# Substitutions in a nanobody against DinB

An arginine in a loop of the bacterial damage-inducible protein DinB was the most distinctive residue of this site. The starting nanobody met it with a salt bridge, a hydrogen bond and an aromatic ring, while also placing a positive charge nearby.

DinB sequence: MSGRTLFSRMARNNAWANATLLGAVCQLPQAAFDAPRTGFFPSLRLTLGHVWLVDLFYLDALERGGRGRAIFSEETEPETAHALRDLQAAADARLVAYCDRGVPPDATVSVDWRGGPATETVEDVLLHLFQHQVHHRGQAHAMLSGTAVPPPPLDEFFPAFGRAPTAEEYLR

Starting nanobody: QLQLVESGGGLVQAGGSMRLSCAASRNLDYYILGWHRQAPGKQRELVAKIAKGTAYYADSVKGRFTISRDNTKNTVYLQMNSLKVEDTAVYYCAAQNYYFPETYWGQGTQVTVSS

Computed backbone of the complex, before any changes:
């Protein structure tokens, strides 16, 4: 039996939840993806594009890539839901691979915060990344309620009872 | 540190128009920009916001107000048409960083709509 860490398990949940949500979002016409909506960010595209960009920022820090805040000027959120789905899936796979390496949670990385670089634990960066993802996925999920595409369930992953069939491949 | 200064407020008759301006002390590229208002005895409420070309409006102003920005002047505007007495409030400019938890507010400008 695999001895996967909690972070390796959370990264797989994250990948599944993003694939599930963006699968639904990809059913929308472009106008609905771009439409102004109630929320912290004013559209589905800006909400989910923000999540992807911030994931790149944290992945860069975890991987010691050295790009830091330059990511926010060098990358831009994609125009289409299909492009975003593919980019998010690639970032999620990077996160799974990182977590599977088993880096000690108390190891440190430098994060290029707006006020200047700071030392953070790998544990705190990963916890924050997962919290940030759930936070904004919830905002995007609520926005889908105003569209013709119903928001898909995003919580049927870890317990065996009622688990989504699509979750099985992420748990192996 | 970002500083925001509103201007353009004043007295206007119902049915009239007014344009508010908010000058920023530096570039606004990484900010969600917004206008909020607070009428006497009420809570501050969102009027409009804009991020990367997408504008959102409160239902009470939709179709009458337009938010826009001029990046060359580091300025955000609120064009207010078909003004009503209930639009009377202090109007505040807000800027929230797109990627980091920071928000800046102006001091406000009074708009008074008379019948």
């Amino acid at each position: 039996m695999s001895g996967r860490t909690l972070f390796s398990r959370m990264a797989r949940n994250n990948a599944w939840a993003n694939a599930t949500l963006l699968g639904a979002v990809c059913q929308l016409p472009q106008a609905a993806f771009d439409a102004p909506r109630t929320g912290f960010f004013p559209s589905l595209r800006l909400t989910l594009g923000h999540v992807w960009l911030v994931d790149l920022f944290y992945l860069d820090a975890l991987e010691r890539g050295g790009r830091g805040r330059a990511i926010f000027s060098e990358e831009t959120e994609p125009e289409t839901a299909h492009a975003l789905r593919d980019l998010q899936a690639a970032a999620d796979a990077r996160l799974v691979a990182y977590c599977d390496r088993g880096v000690p949670p108390d190891a440190t990385v430098s994060v290029d915060w707006r006020g200047g670089p700071a030392t953070e634990t790998v544990e705190d960066v990963l916890l924050h990344l997962f919290q940030h993802q759930v936070h904004h996925r919830g905002q995007a999920h609520a926005m889908l309620s105003g569209t013709a595409v119903p928001p898909p369930p995003l919580d049927e992953f870890f317990p065996a009872f009622g688990r989504a069939p699509t979750a099985e491949e992420y748990l192996r | 540190q970002l500083q925001l200064v509103e201007s353009g407020g004043g007295l206007v008759q119902a049915g009239g128009s007014m344009r508010l301006s908010c000058a920023a002390s530096r570039n606004l590229d990484y900010y969600i920009l917004g206008w909020h208002r607070q009428a006497p005895g009420k809570q501050r409420e969102l009027v409009a916001k804009i991020a990367k070309g997408t504008a959102y409006y409160a239902d009470s102003v939709k179709g009458r107000f337009t938010i826009s920005r001029d990046n060359t002047k580091n300025t955000v505007y609120l064009q207010m048409n078909s003004l009503k007495v209930e639009d009377t409030a202090v109007y505040y400019c807000a800027a929230q960083n797109y990627y980091f938890p920071e928000t800046y507010w102006g001091q406000g400008t009074q708009v008074t709509v008379s019948s």

All structures, and all judgments of whether binding rose, fell or held, were computed rather than measured. Numbering runs sequentially along each chain, without an antibody scheme. Each candidate was made from the best design so far, the parent sequence.

## I32L and T54M

Against the parent sequence, I32L with T54M was predicted to leave the nanobody a poorer binder. In CDR1, Ile32 had touched target Phe40 and Phe41, whereas leucine reached only Phe40. In CDR2, Met54 exchanged threonine's contacts with target Pro36 and Pro42 for Asp34 and Leu46. Both substitutions thus gave up contacts with the same target loop, and either could have been responsible.

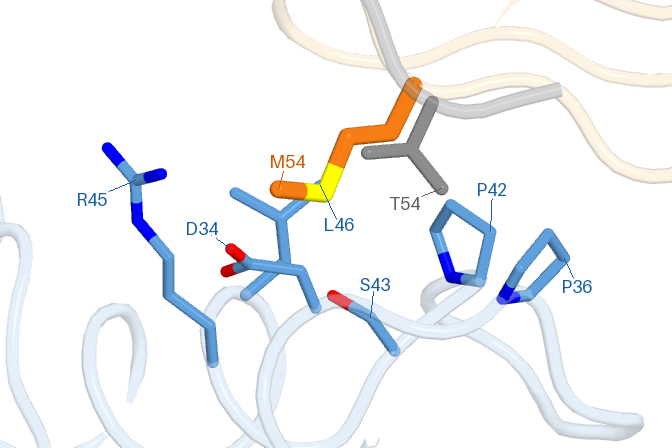
T54M, with the old side chain gray, the new one orange, and target residues including Asp34, Pro36, Pro42 and Leu46 blue. Each close-up shows one of several predicted models, with close polar atoms joined by dashes; the text follows the consensus of the predictions, so the two can differ.

## Y98W and F100I

With the CDR3 substitutions Y98W and F100I, predicted affinity was sharply lowered relative to the parent sequence. Tyr98 had rested against target Phe41 and His50, and Phe100 among target Phe57, Arg69, Phe72, Trp113 and Arg114. The candidate could not be placed reliably, so its contacts were unknown.

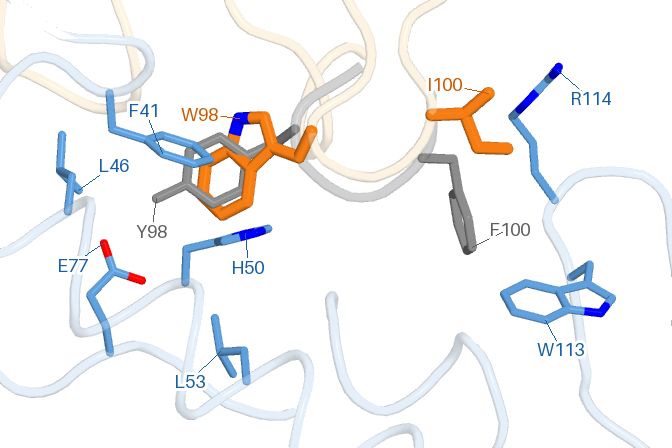
Y98W and F100I beside target Phe41, His50, Trp113 and Arg114.

## I32W

Computed affinity following I32W turned out much lower. No trustworthy pose emerged, but the bulky indole probably did not fit where isoleucine had met target Phe40 and Phe41.

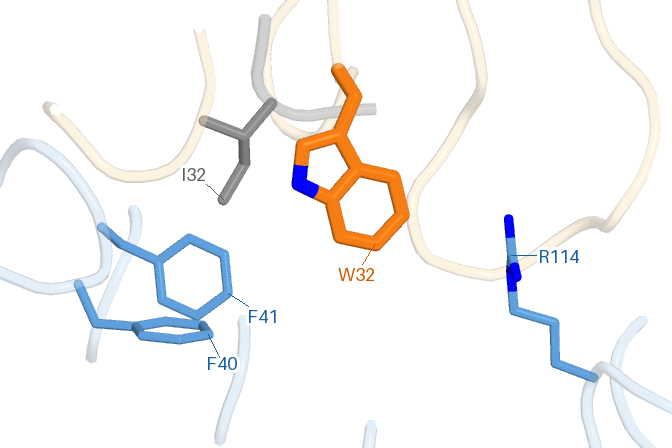
I32W with target Phe40, Phe41 and Arg114.

## Y99W and F100L

There was reason to expect that Y99W with F100L made binding far weaker. Tyr99 had lain against target Leu53 and Phe72, next to the pocket holding the nanobody's Phe100. Enlarging one ring and removing the other left no dependable model of the complex, and their effects could not be separated.

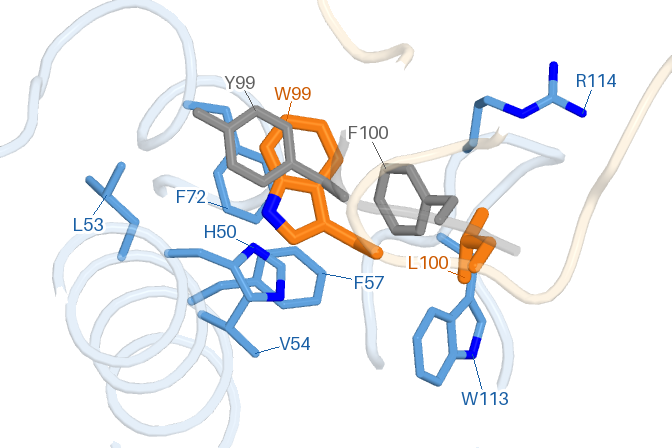
Y99W and F100L near target Leu53, Phe57, Phe72 and Trp113.

## Y99I

Y99I left predicted affinity greatly diminished versus the parent sequence. Isoleucine kept the contact with target Phe72 but lost Leu53, and neighbouring Phe100 in CDR3 came away from Phe72. New hydrogen bonds from the nanobody's Tyr30 to the target backbone did not compensate. A short, branched side chain apparently could not span this helical surface as tyrosine had.

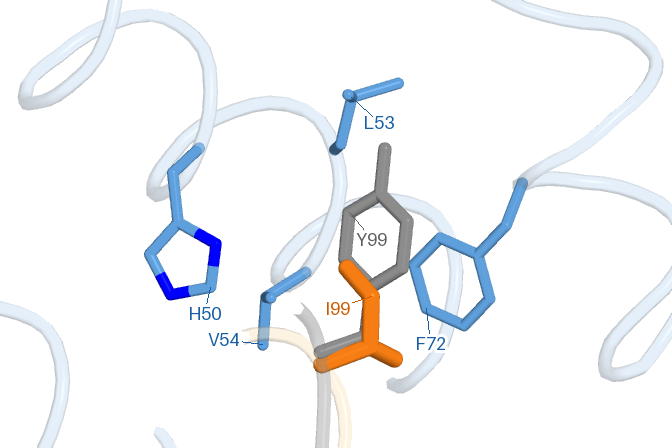
Y99I with target His50, Leu53, Val54 and Phe72.

## Y56L

Y56L, in CDR2, was predicted to make a better binder than the parent sequence, and it was carried forward. Leucine still lay against target Arg37 and Thr38, though without tyrosine's hydrogen bond to Thr38. In CDR3, Tyr99 gained contact with target His50, while Tyr98 lost its hydrogen bond to the backbone of target Leu46. Compact nonpolar packing may have suited this loop better, since an exposed hydrogen bond competes with water and often adds little.

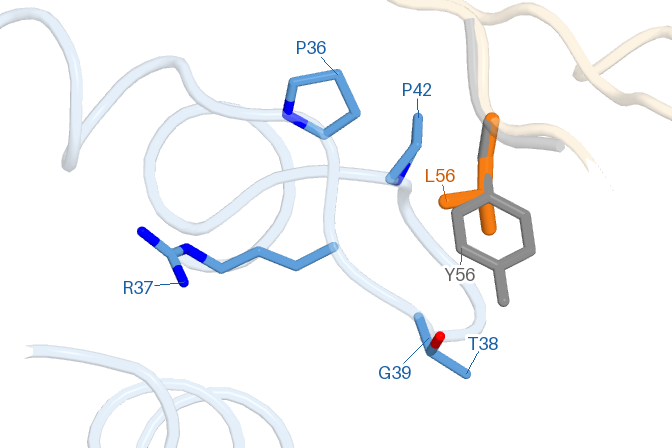
Y56L beside target Pro36, Arg37 and Thr38.

## L56Y and Y99L

With L56Y and Y99L together, modelled affinity was lowered greatly, and no reliable pose remained. In the parent sequence, Tyr99 had touched target His50, Leu53, Val54 and Phe72. Because this candidate amounted to the starting nanobody plus Y99L, the loss of a defined pose pointed to the missing ring at position 99.

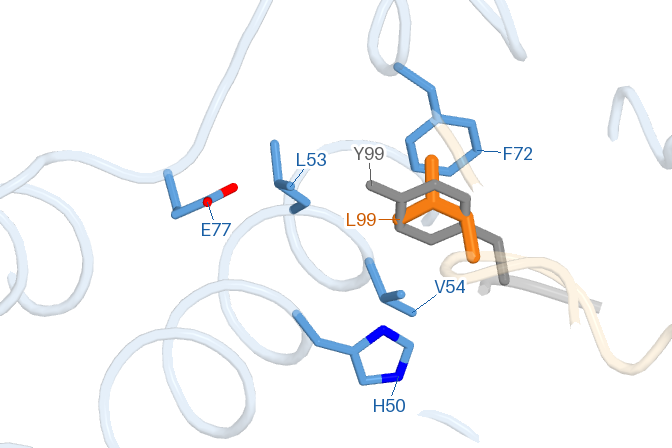
Y99L near target His50, Leu53, Val54 and Phe72.

## L56Y and Q96D

Predicted affinity after L56Y with Q96D turned out far lower. Tyr56 recovered its hydrogen bond to target Thr38, and Asp96 in CDR3 touched target Phe40 as glutamine had, but Tyr99 lost target His50 and Val54. Undoing Y56L probably contributed, while the aspartate's share could not be read from this pair.

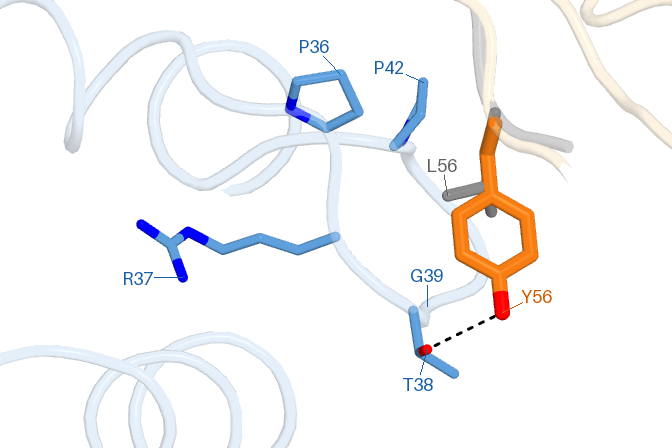
L56Y beside target Pro36, Arg37 and Thr38.

## A51W and E102W

A51W with E102W was expected to make binding much weaker. In CDR2, Ala51 had sat against target Pro42, and in CDR3, Glu102 had formed the salt bridge with target Arg114. Crowding at the proline and loss of the charge pair were both plausible causes, but there was no credible pose to inspect.

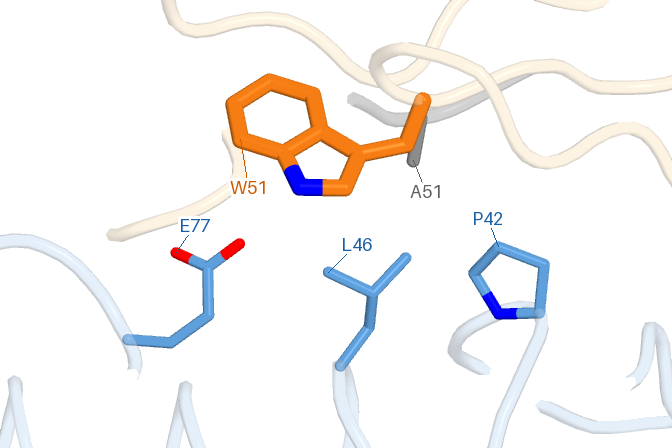
A51W with target Pro42, Leu46 and Glu77.

## F100W and E102Q

For F100W with E102Q, computed affinity was heavily diminished. Trp100 kept all of phenylalanine's partners, whereas Gln102 lost the salt bridge and only grazed target Arg114. The missing charge was the visible change, although a larger ring can touch the same residues and still fit poorly.

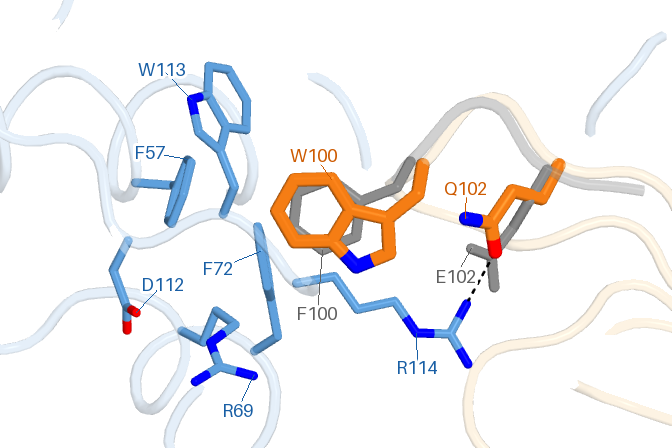
F100W and E102Q among target Phe57, Arg69, Phe72, Trp113 and Arg114.

## N97D

Against the parent sequence, N97D was predicted to leave binding about unchanged, and it was not kept. Asn97 in CDR3 had scarcely reached target Arg114. Aspartate formed a salt bridge with it, but the nanobody's Glu102 stopped packing against that arginine, which may have offset the gain.

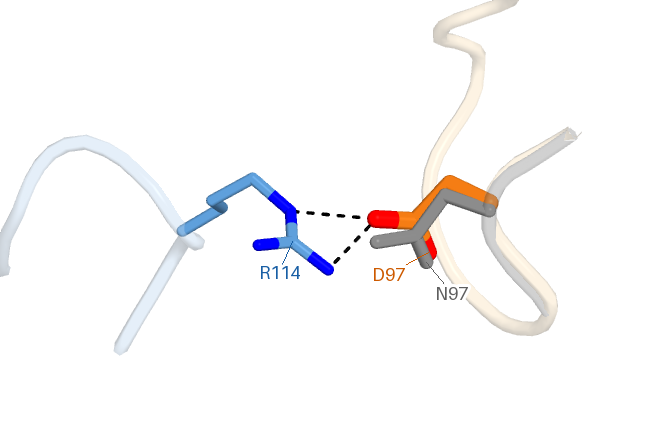
N97D beside target Arg114.

## F100I

With F100I alone, predicted affinity fell steeply. Isoleucine retained target Arg114 but lost Phe57, Arg69, Phe72 and Trp113, and the adjacent Tyr99 lost target Leu53. A pocket lined with aromatic rings and arginines offers stacking and cation–π interactions, which a small aliphatic side chain presumably could not replace.

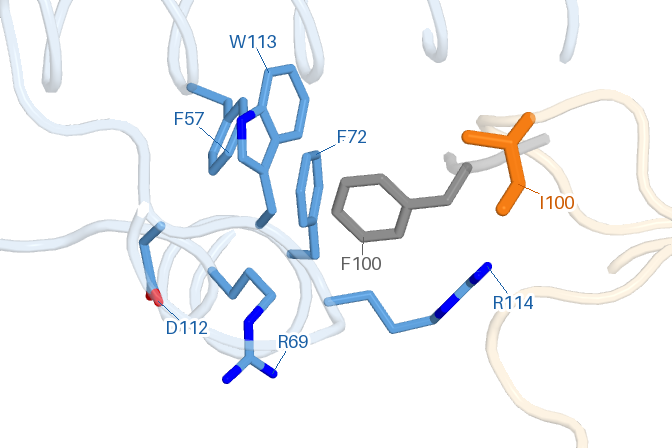
F100I among target Phe57, Arg69, Phe72, Trp113 and Arg114.

## Y30L and Y98M

Modelled affinity following Y30L with Y98M turned out higher, and both entered the parent sequence. In CDR1, Leu30 kept target Phe72 and let go of Ser73. In CDR3, Met98 stayed against target Phe41, though the hydrogen bond from its backbone to target His50 was gone. The contacts did not explain the gain. Slimmer nonpolar side chains may have settled more easily, but neither substitution could be credited alone.

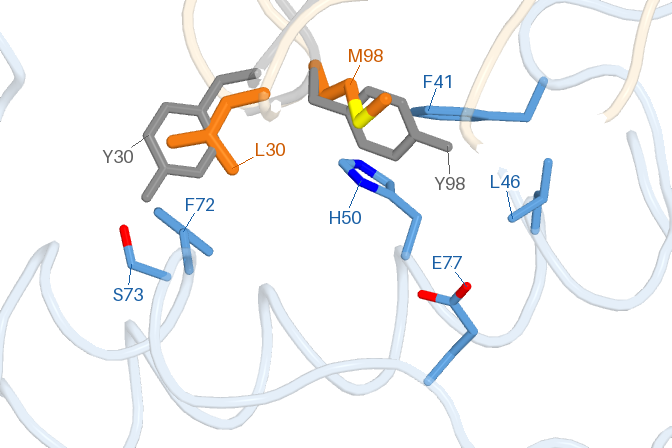
Y30L and Y98M near target Phe41, His50, Phe72 and Ser73.

## K52M

There was reason to expect far weaker binding from K52M. Lys52 in CDR2 had lain along target Leu46 and paired with Glu77. Methionine touched both but carried no charge, which suggested that the salt bridge was the valuable part.

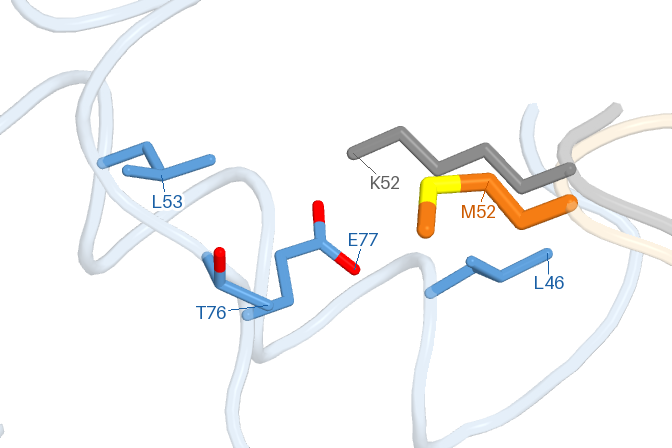
K52M with target Leu46 and Glu77.

## Q96D

Q96D roughly retained the predicted affinity of the parent sequence and was not adopted. Aspartate met target Phe40 just as glutamine had. This tolerance hinted that L56Y had mattered more in their earlier pairing, although the parent sequence had since changed.

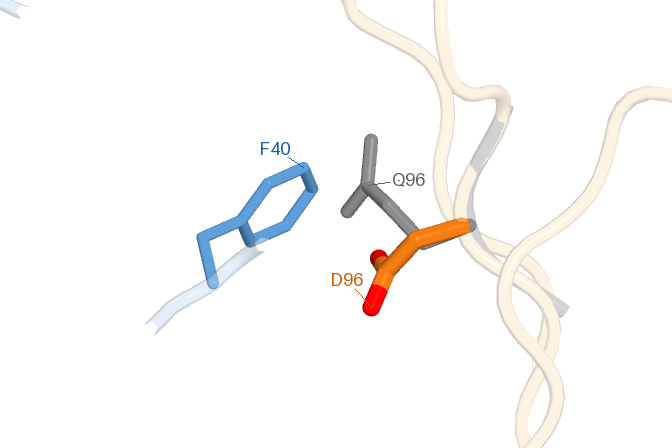
Q96D beside target Phe40.

## K49Y

K49Y was predicted to leave the nanobody a much poorer binder. Lys49 in CDR2 had hydrogen-bonded to the backbone of target Gly39 and Phe40, whereas tyrosine leaned on Pro42. The nanobody's Ile32, Ala51 and Thr54 also lost target Phe40, Pro42 and Pro36, respectively. The ring seemed to unseat this loop, and a new hydrogen bond from Tyr99 to target Glu77 did not make up for it.

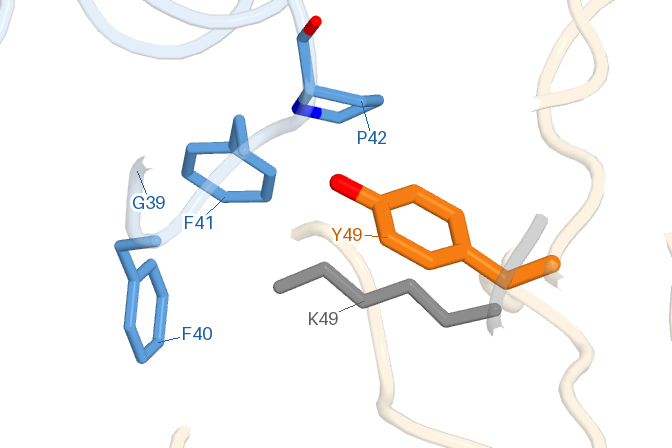
K49Y with target Gly39, Phe40, Phe41 and Pro42.

## N97D alongside Leu30 and Met98

When N97D was made in the updated parent sequence, computed affinity was neither appreciably raised nor lowered, and it was again left out. Asn97 had no stable target contact here. Aspartate once more paired with target Arg114 while the nanobody's Glu102 lost its packing there, consistent with two acids competing for one partner.

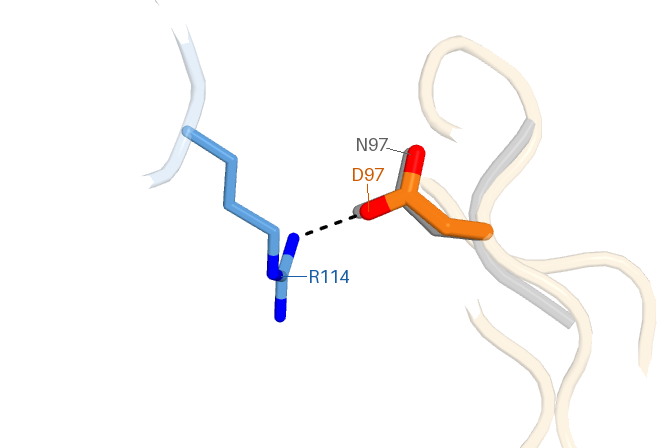
N97D next to target Arg114.

## The resulting nanobody

The best design carried Y30L, Y56L and Y98M. It was predicted to bind far better than the starting nanobody, and its interface was modelled with confidence.

Final nanobody: QLQLVESGGGLVQAGGSMRLSCAASRNLDLYILGWHRQAPGKQRELVAKIAKGTALYADSVKGRFTISRDNTKNTVYLQMNSLKVEDTAVYYCAAQNMYFPETYWGQGTQVTVSS

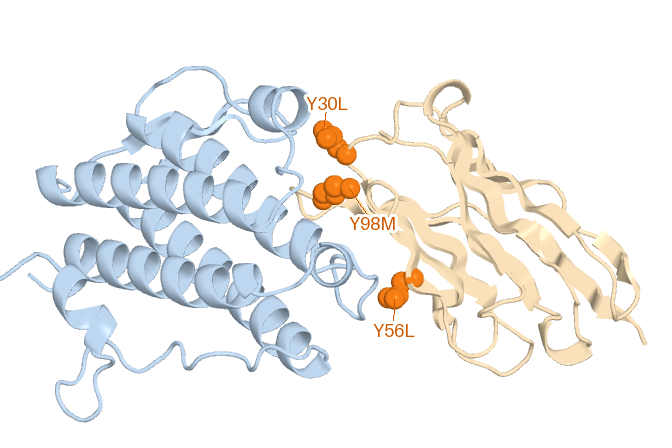
The whole final complex, with DinB pale blue, the nanobody pale orange, and the side chains changed by Y30L, Y56L and Y98M as orange spheres.

## What DinB wanted from a binder

The predictions favored aromatic side chains in CDR3, with Tyr99 across target His50, Val54 and Phe72, and Phe100 in the pocket of rings and arginines. Every candidate with an aliphatic residue at either position fared far worse. They also favored Lys49 bonded to the backbone of target Gly39 and Phe40, Lys52 paired with target Glu77 and, less certainly, Glu102 paired with target Arg114. A second acid at that arginine added no clear benefit.

Against the target loop from Pro36 to Pro42, the preferred nanobody side chains were modest in size and mostly nonpolar: Ile32, Ala51, Thr54, Leu56 and Met98, the last tested only together with Leu30. Position 96 accepted glutamine or aspartate in the final background. The predictions argued against removing either lysine and against adding bulk, since every candidate that introduced a tryptophan fared far worse, although only I32W tested that alone.